# A helical minibinder against a bacterial acyl-CoA hydrolase

The starting design is an 83-residue minibinder that lays its third and fourth helices against a bacterial acyl-CoA hydrolase. All structures and outcomes here are computed predictions, untested by experiment.

Target: MQQELDSKTMQHHKLVLPEHMNHQGSLFGGYLLMWIDEVAYMTANLHFPGHRFVTIALDNVEFKHRIECGEIICFLALLEKQGNTSLTYRISVTGTREQSDKLLFETRVSFVSVDDKGKKVLLKI

Starting design: MTEEELKEFAELFLAYLSKNDKGKELAKKAGKDPYFMRLLYSAARAAFKFLKNYDDDGDFEEDFHEKFSFLFIFLVHKYKRYQ

A model of the two together, with the target as the first chain:
């Protein structure tokens, strides 16, 4: 059960490009959050297929290290909490080259499962 | 963070969003979508917690746009993605 979810959990890598930089030469947090949301969304759909997920919370933002152009960063989304209609994922972002295995950023993303009208739907057991 | 401080911060963030056309559309969307409002308050709380962990550099007013631009970029992408 939990091992089946783990087997559908995937690492995702992104190359940080010049277009993603703020004027100080580090990655805009907004792009980072966008990628985090995408990774979490994909992971939730792989873990719980057939559900429609809407992001309802972003919590515990910890920007630990600067991320520079040319870095390849690795995302991992782990299921931290499962409610009746909601999921919370802990997303970690790690470095792969000069910042190898360093935790660069961490946050939690919460989803709710909904129907076509936006009403909450129970997660399938 | 107290509930009242969170409300004040969220009001400031919504006012910040309302300074440009994309921000105005996000503010209107927030008023019509309880899930988006919940996300907005969650993001405001996260931004406040993030700022609290900064050193006291003293340039808050000039840094406001930069410190909250990450939430703006994120929210604009969510708005476009779920239209």

Binder helix 3 runs along the target strand carrying T55 to L58 and reaches target F63 in the loop beyond. Helix 4 rests on the target helix carrying G29 to D37. Below, target residues are always marked as such, and all others belong to the binder. The template is the best design so far, from which each mutant is made.

## Helix 3 on the strand, and its neighbours in helix 4

S42L/K78D replaces two polar residues. S42 sits against target A57 and hydrogen bonds to the backbone of target L58, while K78 forms a salt bridge with target D37 and a hydrogen bond with target T55. In silico, the pair should lower affinity for the target. No reliable pose emerges. Leucine cannot make the serine's hydrogen bond, and aspartate may repel target D37, so either could be responsible.

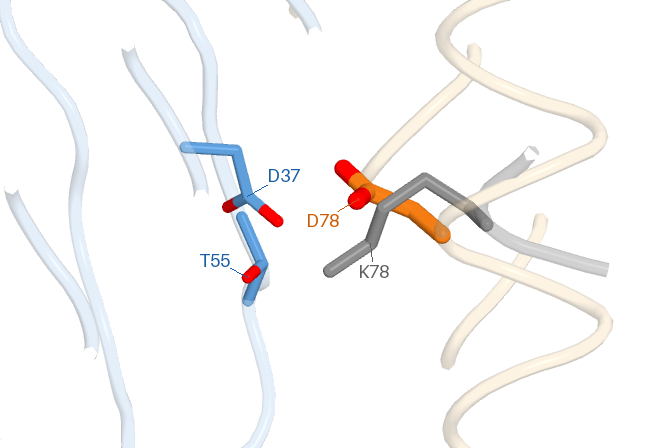
K78D laid onto the template's pose near target D37 and T55, with the old side chain gray, the new one orange and target residues blue. In every panel, a dashed line is a polar contact in that particular model; only those that persist from model to model count as bonds in the text.

A43M/K49Y alters helix 3 where A43 only grazes target L58 and K49 brushes target N60. Predicted affinity after these replacements is reduced, and the binder's placement becomes uncertain. Light contact may not mean spare room for bulkier side chains.

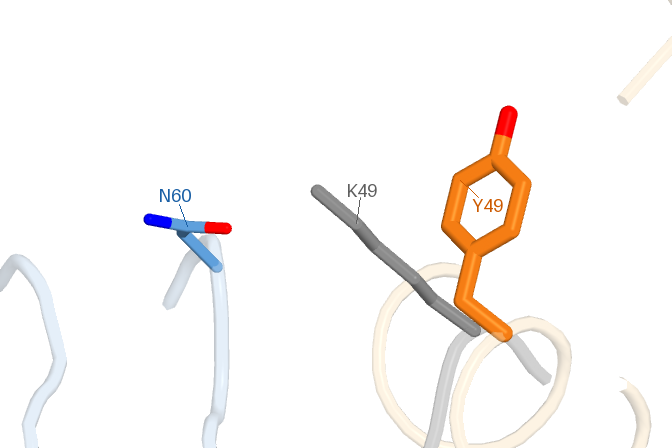
K49Y beside target N60, overlaid on the template's pose.

L71G/K78R removes a leucine that just reaches target L33 and enlarges the cation facing target D37 and T55. This mutant is expected to bind less avidly than the template. It has no dependable pose. The charge is conserved, so glycine may be loosening helix 4, or arginine may fit poorly.

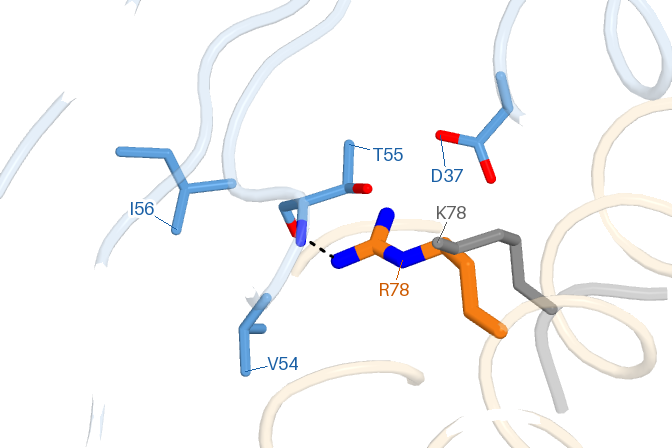
K78R with target D37, V54, T55 and I56.

R38D reverses the charge of a residue that leans on target I56, close to the positive target K120. The replacement should lower modelled affinity, and it leaves the pose unresolved. Relieving charge repulsion looks attractive, but the long arginine's packing probably matters more.

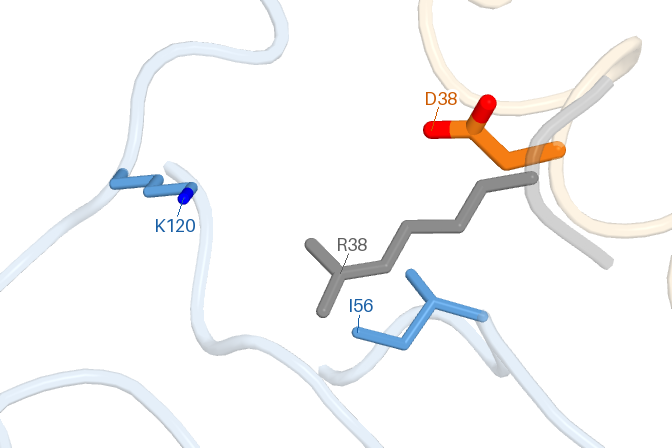
R38D with target I56 and K120.

S42I puts a branched hydrocarbon in place of the serine that touches target A57 and bonds to the backbone of target L58. Computed affinity falls, with no trustworthy contacts to inspect. The strand's polar backbone likely prefers a small hydrogen-bonding partner to a bulky nonpolar one.

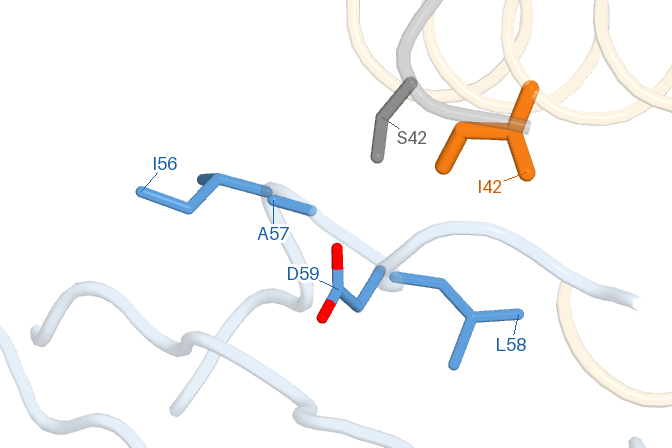
S42I along target I56 to D59.

S42N/L71G exchanges the same strand-facing serine for an amide and drops the leucine near target L33. The mutant is predicted to hold the target less tightly than the template does. Its position is poorly defined. Asparagine may have the wrong reach for the backbone bond, although the glycine could equally explain the loss.

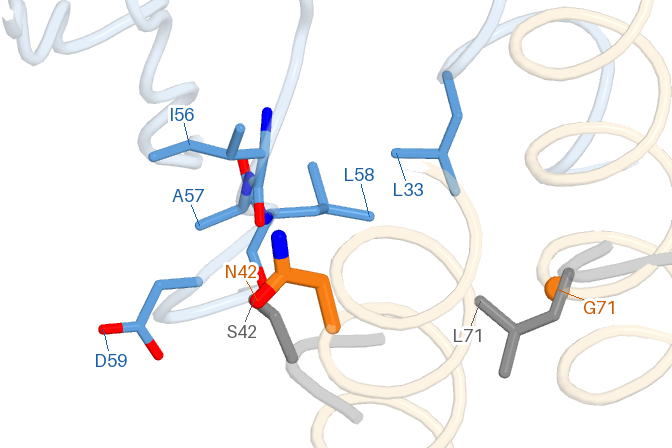
S42N/L71G on the template's pose, with target L33 and I56 to D59.

S42I/E66Q replaces the serine at target L58 and neutralizes E66, which hydrogen bonds to target H23. In silico, this should weaken binding. No clear complex forms. S42I is already unfavorable alone, so little can be inferred about the glutamine.

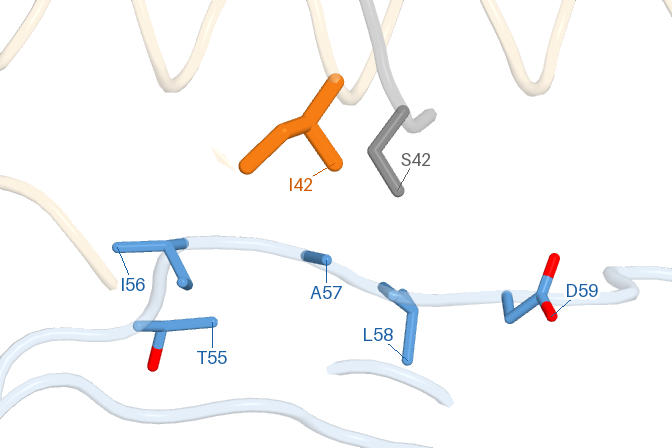
S42I with target T55 to D59.

R38L offers target I56 a nonpolar neighbour in place of arginine and removes the like charge near target K120. Predicted affinity is reduced, and the binding geometry is uncertain. Since aspartate also fares worse, arginine's combination of length and a charged tip may be what suits this site.

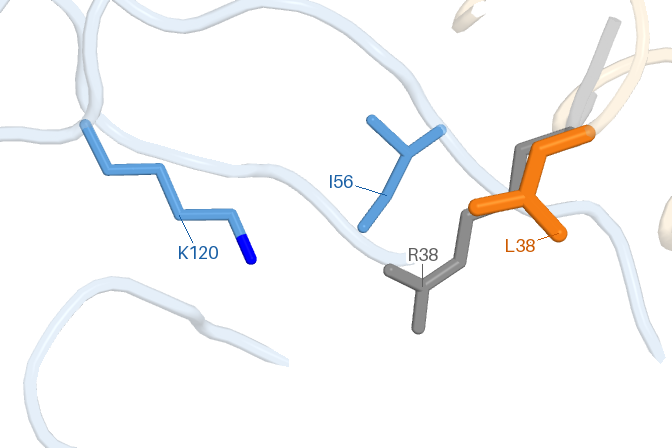
R38L superposed on the template's pose, near target I56 and K120.

L39V/S42E shortens L39, which covers target T55, I56 and A57 and shares a backbone hydrogen bond with target I56, and puts an acid in place of the serine at target L58. The mutant is expected to bind less avidly than the template. It cannot be placed reliably. Valine suits helices less well than leucine, and glutamate may be too long for the serine's niche.

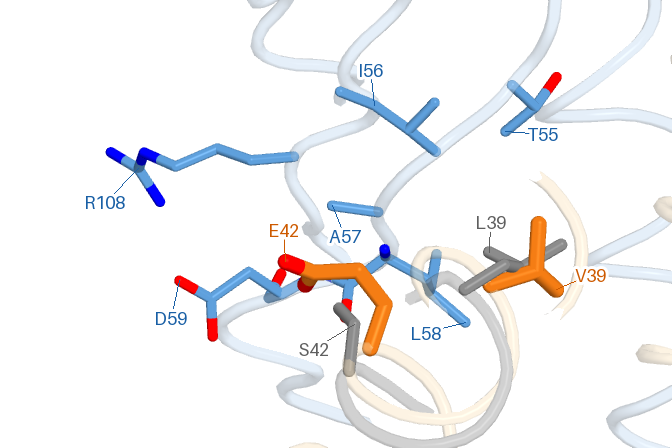
L39V/S42E on the template's pose, with target T55 to D59 and R108.

## The end of helix 4

R81K swaps the cation that forms a salt bridge with target D37. In silico, it should leave affinity about the same, and it is not kept. K81 finds no lasting partner, and E66 loses its bond to target H23. Meanwhile Y35, F70 and F74 gain packing against target G118, F63 and M34 respectively, which may offset the losses.

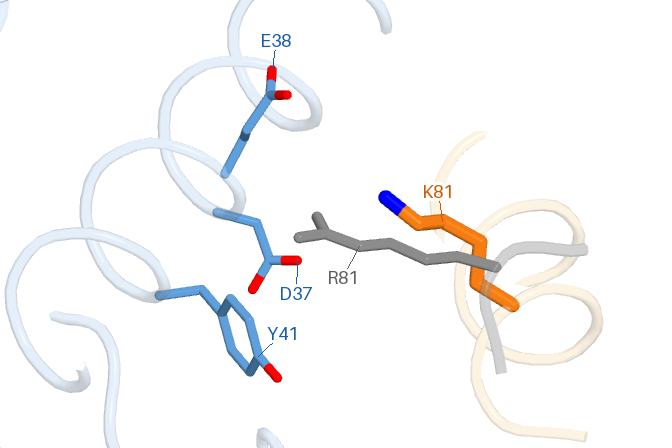
R81K with target D37, E38 and Y41.

K78Y places an aromatic ring where lysine engages target D37 and T55. Predicted affinity improves, and this mutant becomes the template. Y78 gives up the salt bridge but lies against target T55 and hydrogen bonds to its backbone. I73 also gains target Y31, and F74 gains target M34. A ring with a hydroxyl seems to serve better than a charge here, perhaps because R81 still pairs with target D37.

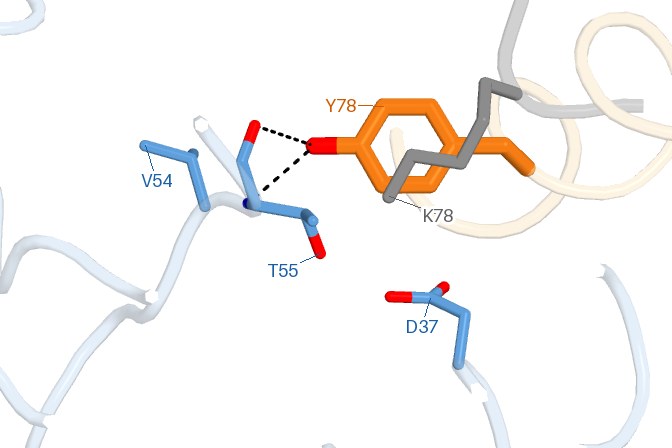
K78Y with target D37, V54 and T55.

## The target's loops and the binder's C-terminus

Y54F/R81F removes the hydroxyl from a ring touching target S26, F63 and R66, and replaces the arginine that pairs with target D37 and rests on target Y41. The mutant is predicted to bind less avidly than the template. F54 keeps target S26 and R66 but loses target F63, F81 makes no persistent contact, and Y82 loses its bond to the backbone of target F53. The missing polar links are a plausible cause.

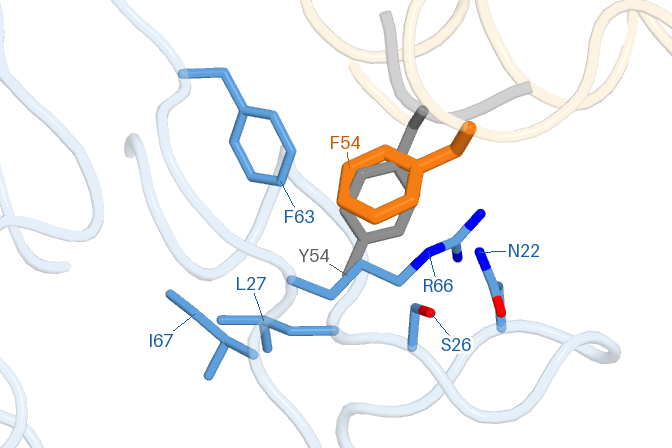
Y54F among target N22, S26, F63 and R66.

N53F enlarges the helix 3 asparagine that lies against target F63. In silico, it should lower affinity sharply. No credible pose remains. Two rings might stack in principle, but there may be too little room here.

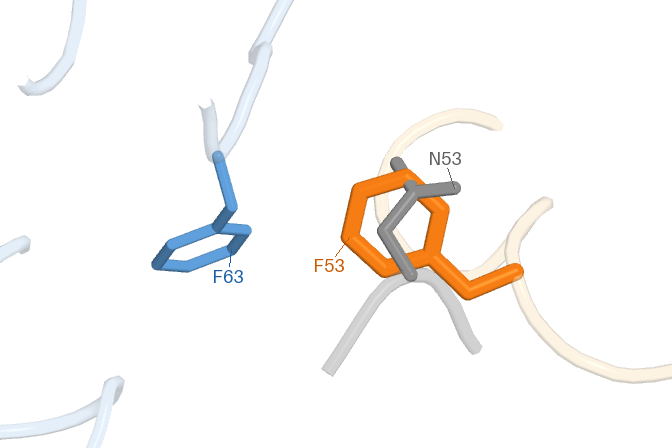
N53F beside target F63.

P34Y/N53I changes a loop proline that skims target G118, along with the same asparagine at target F63. Computed affinity is greatly reduced, and the binder has no settled placement. Position 53 may disfavor larger nonpolar residues, though losing the proline could also reshape the loop before helix 3.

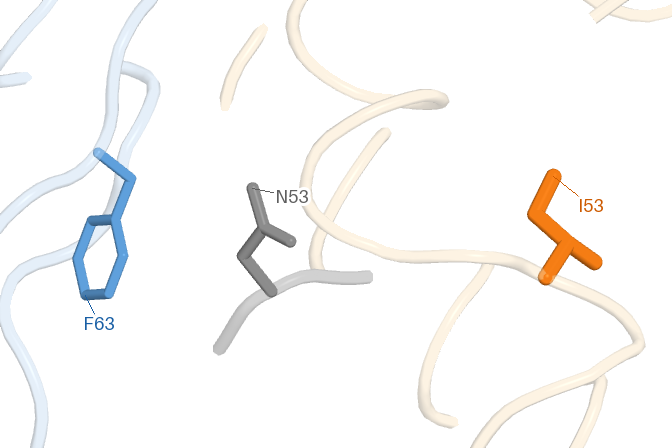
N53I laid onto the template's pose beside target F63.

S42L/Y78R replaces the hydroxyl-bearing residues that bond to the backbone at target L58 and T55. The mutant is expected to bind far less avidly than the template. Its contacts cannot be assigned with confidence. Giving up both holds on the strand is the likely cost.

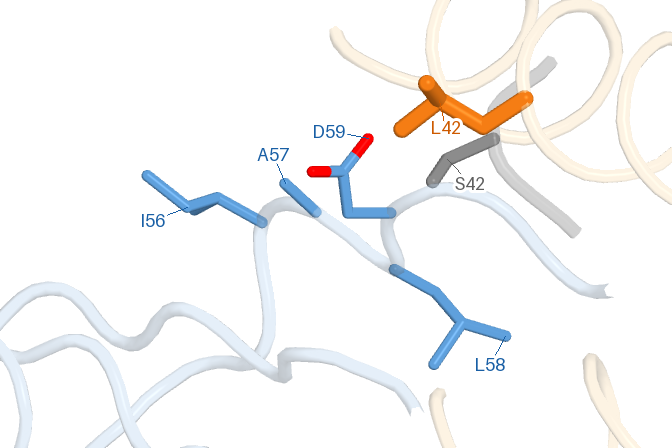
S42L along target I56 to D59.

R81F alone removes the arginine at target D37 and Y41. In silico, it should greatly lower affinity. F81 has no stable partner and Y82 again loses its bond to target F53, although H77 gains target E38. A nonpolar ring probably suits this acidic patch poorly, whereas lysine at least keeps the charge. The contacts do not explain why the loss is milder alongside Y54F.

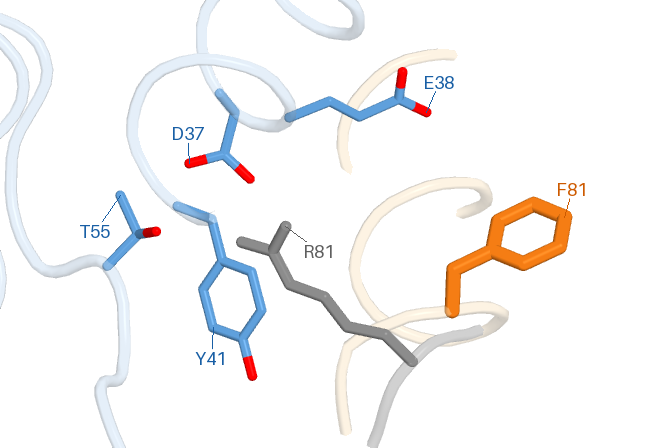
R81F with target D37, E38, Y41 and T55.

F50Y/Y82Q adds a hydroxyl to the ring nestled among target G29, F63 and F105, and replaces the tyrosine that touches target V54 and bonds to the backbone of target F53. Predicted affinity rises, and both replacements enter the template. Y50 keeps its packing and adds a hydrogen bond to the backbone of target L27. Q82 retains the bond to target F53 without the packing, while Y35 picks up target V114 and G118. The new bond from Y50 is an appealing explanation, but neither replacement is tested alone.

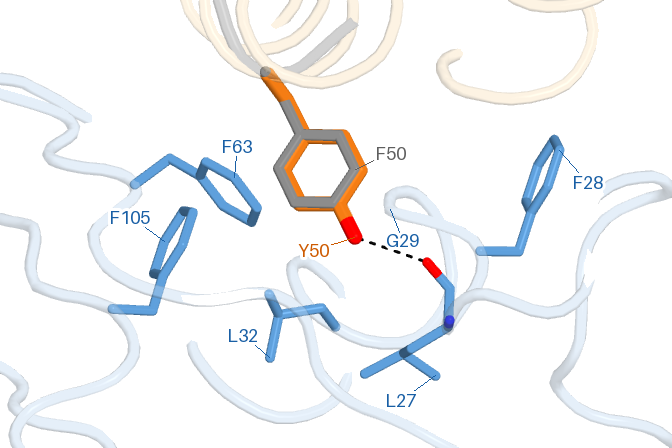
F50Y among target L27, G29, L32, F63 and F105.

## Around the target helix

Y54V/I73F shrinks a tyrosine that now bonds to target N22 and touches target Q24, S26 and R66, and enlarges the isoleucine on target F28, G30 and Y31. The mutant is predicted to bind more avidly than the template and takes its place. Binder V54 meets target F63 and bonds through its own backbone to target R66. F73 keeps the isoleucine's partners and adds target M34, while L39 shifts from target T55 to target I56 and Y35 loses its recent gains. Broader cover of the target helix may help, as may the smaller residue by the loops.

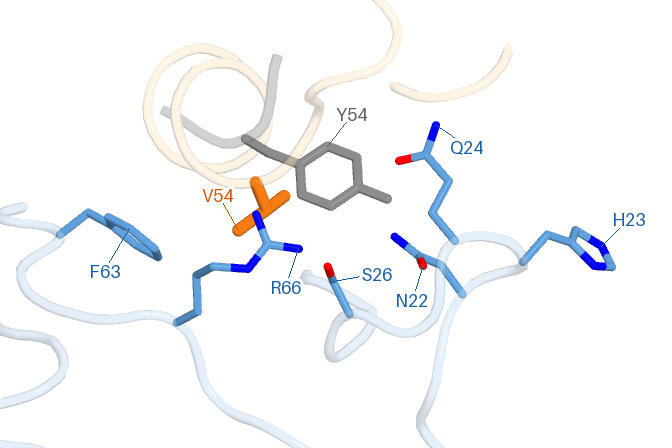
Y54V among target N22, Q24, S26, F63 and R66.

H77Y extends the ring that rests on target M34. In silico, it should raise affinity, and it is kept. Y77 still touches target M34 and now packs against target D37 and E38, hydrogen bonding to the former and to the backbone of the latter. R81 takes over from Q82 in bonding to the backbone of target F53. Tyrosine's extra reach probably lets it serve both the nonpolar and polar parts of this helix.

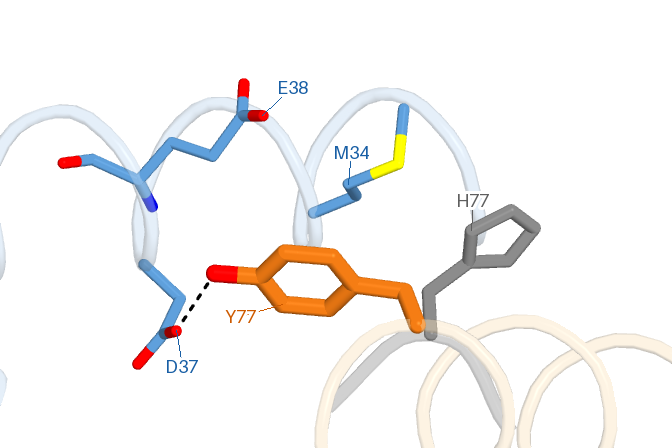
H77Y with target M34, D37 and E38.

## The whole interface

The best design carries F50Y/Y54V/I73F/H77Y/K78Y/Y82Q. It is predicted to bind far better than the starting design, with a confidently modelled interface.

Final design: MTEEELKEFAELFLAYLSKNDKGKELAKKAGKDPYFMRLLYSAARAAFKYLKNVDDDGDFEEDFHEKFSFLFFFLVYYYKRQQ

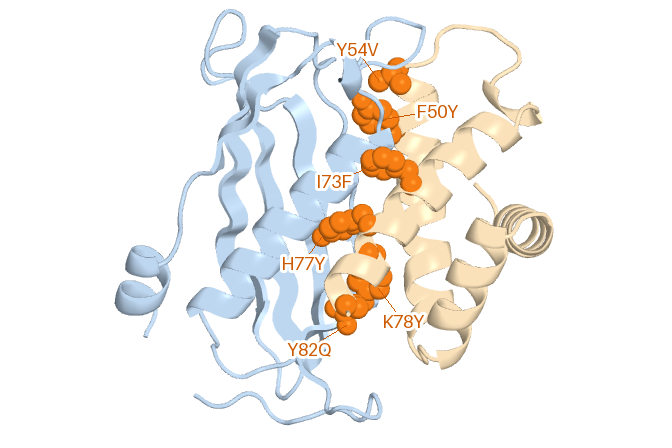
The final complex, with the target pale blue, the binder pale orange and side chains that differ from the start as orange spheres.

The predictions favor an aromatic face over the target helix, built from F70, F73, F74 and Y77. They also favor tyrosine where the ring can pack while the hydroxyl reaches the target's backbone or an acid. Single replacements support this at positions 77 and 78. Y50 succeeds only as tested with Q82, and F73 as tested with binder V54.

Along the target strand, the predictions favor keeping the long R38, the nonpolar L39 and the small, hydrogen-bonding S42. They prefer asparagine at position 53 beside target F63, and a cation at position 81 near target D37. They argue against bulk at positions 42 and 53, aspartate or leucine at 38, and phenylalanine at 81. Glycine at 71 is also suspect, though it appears only in paired replacements.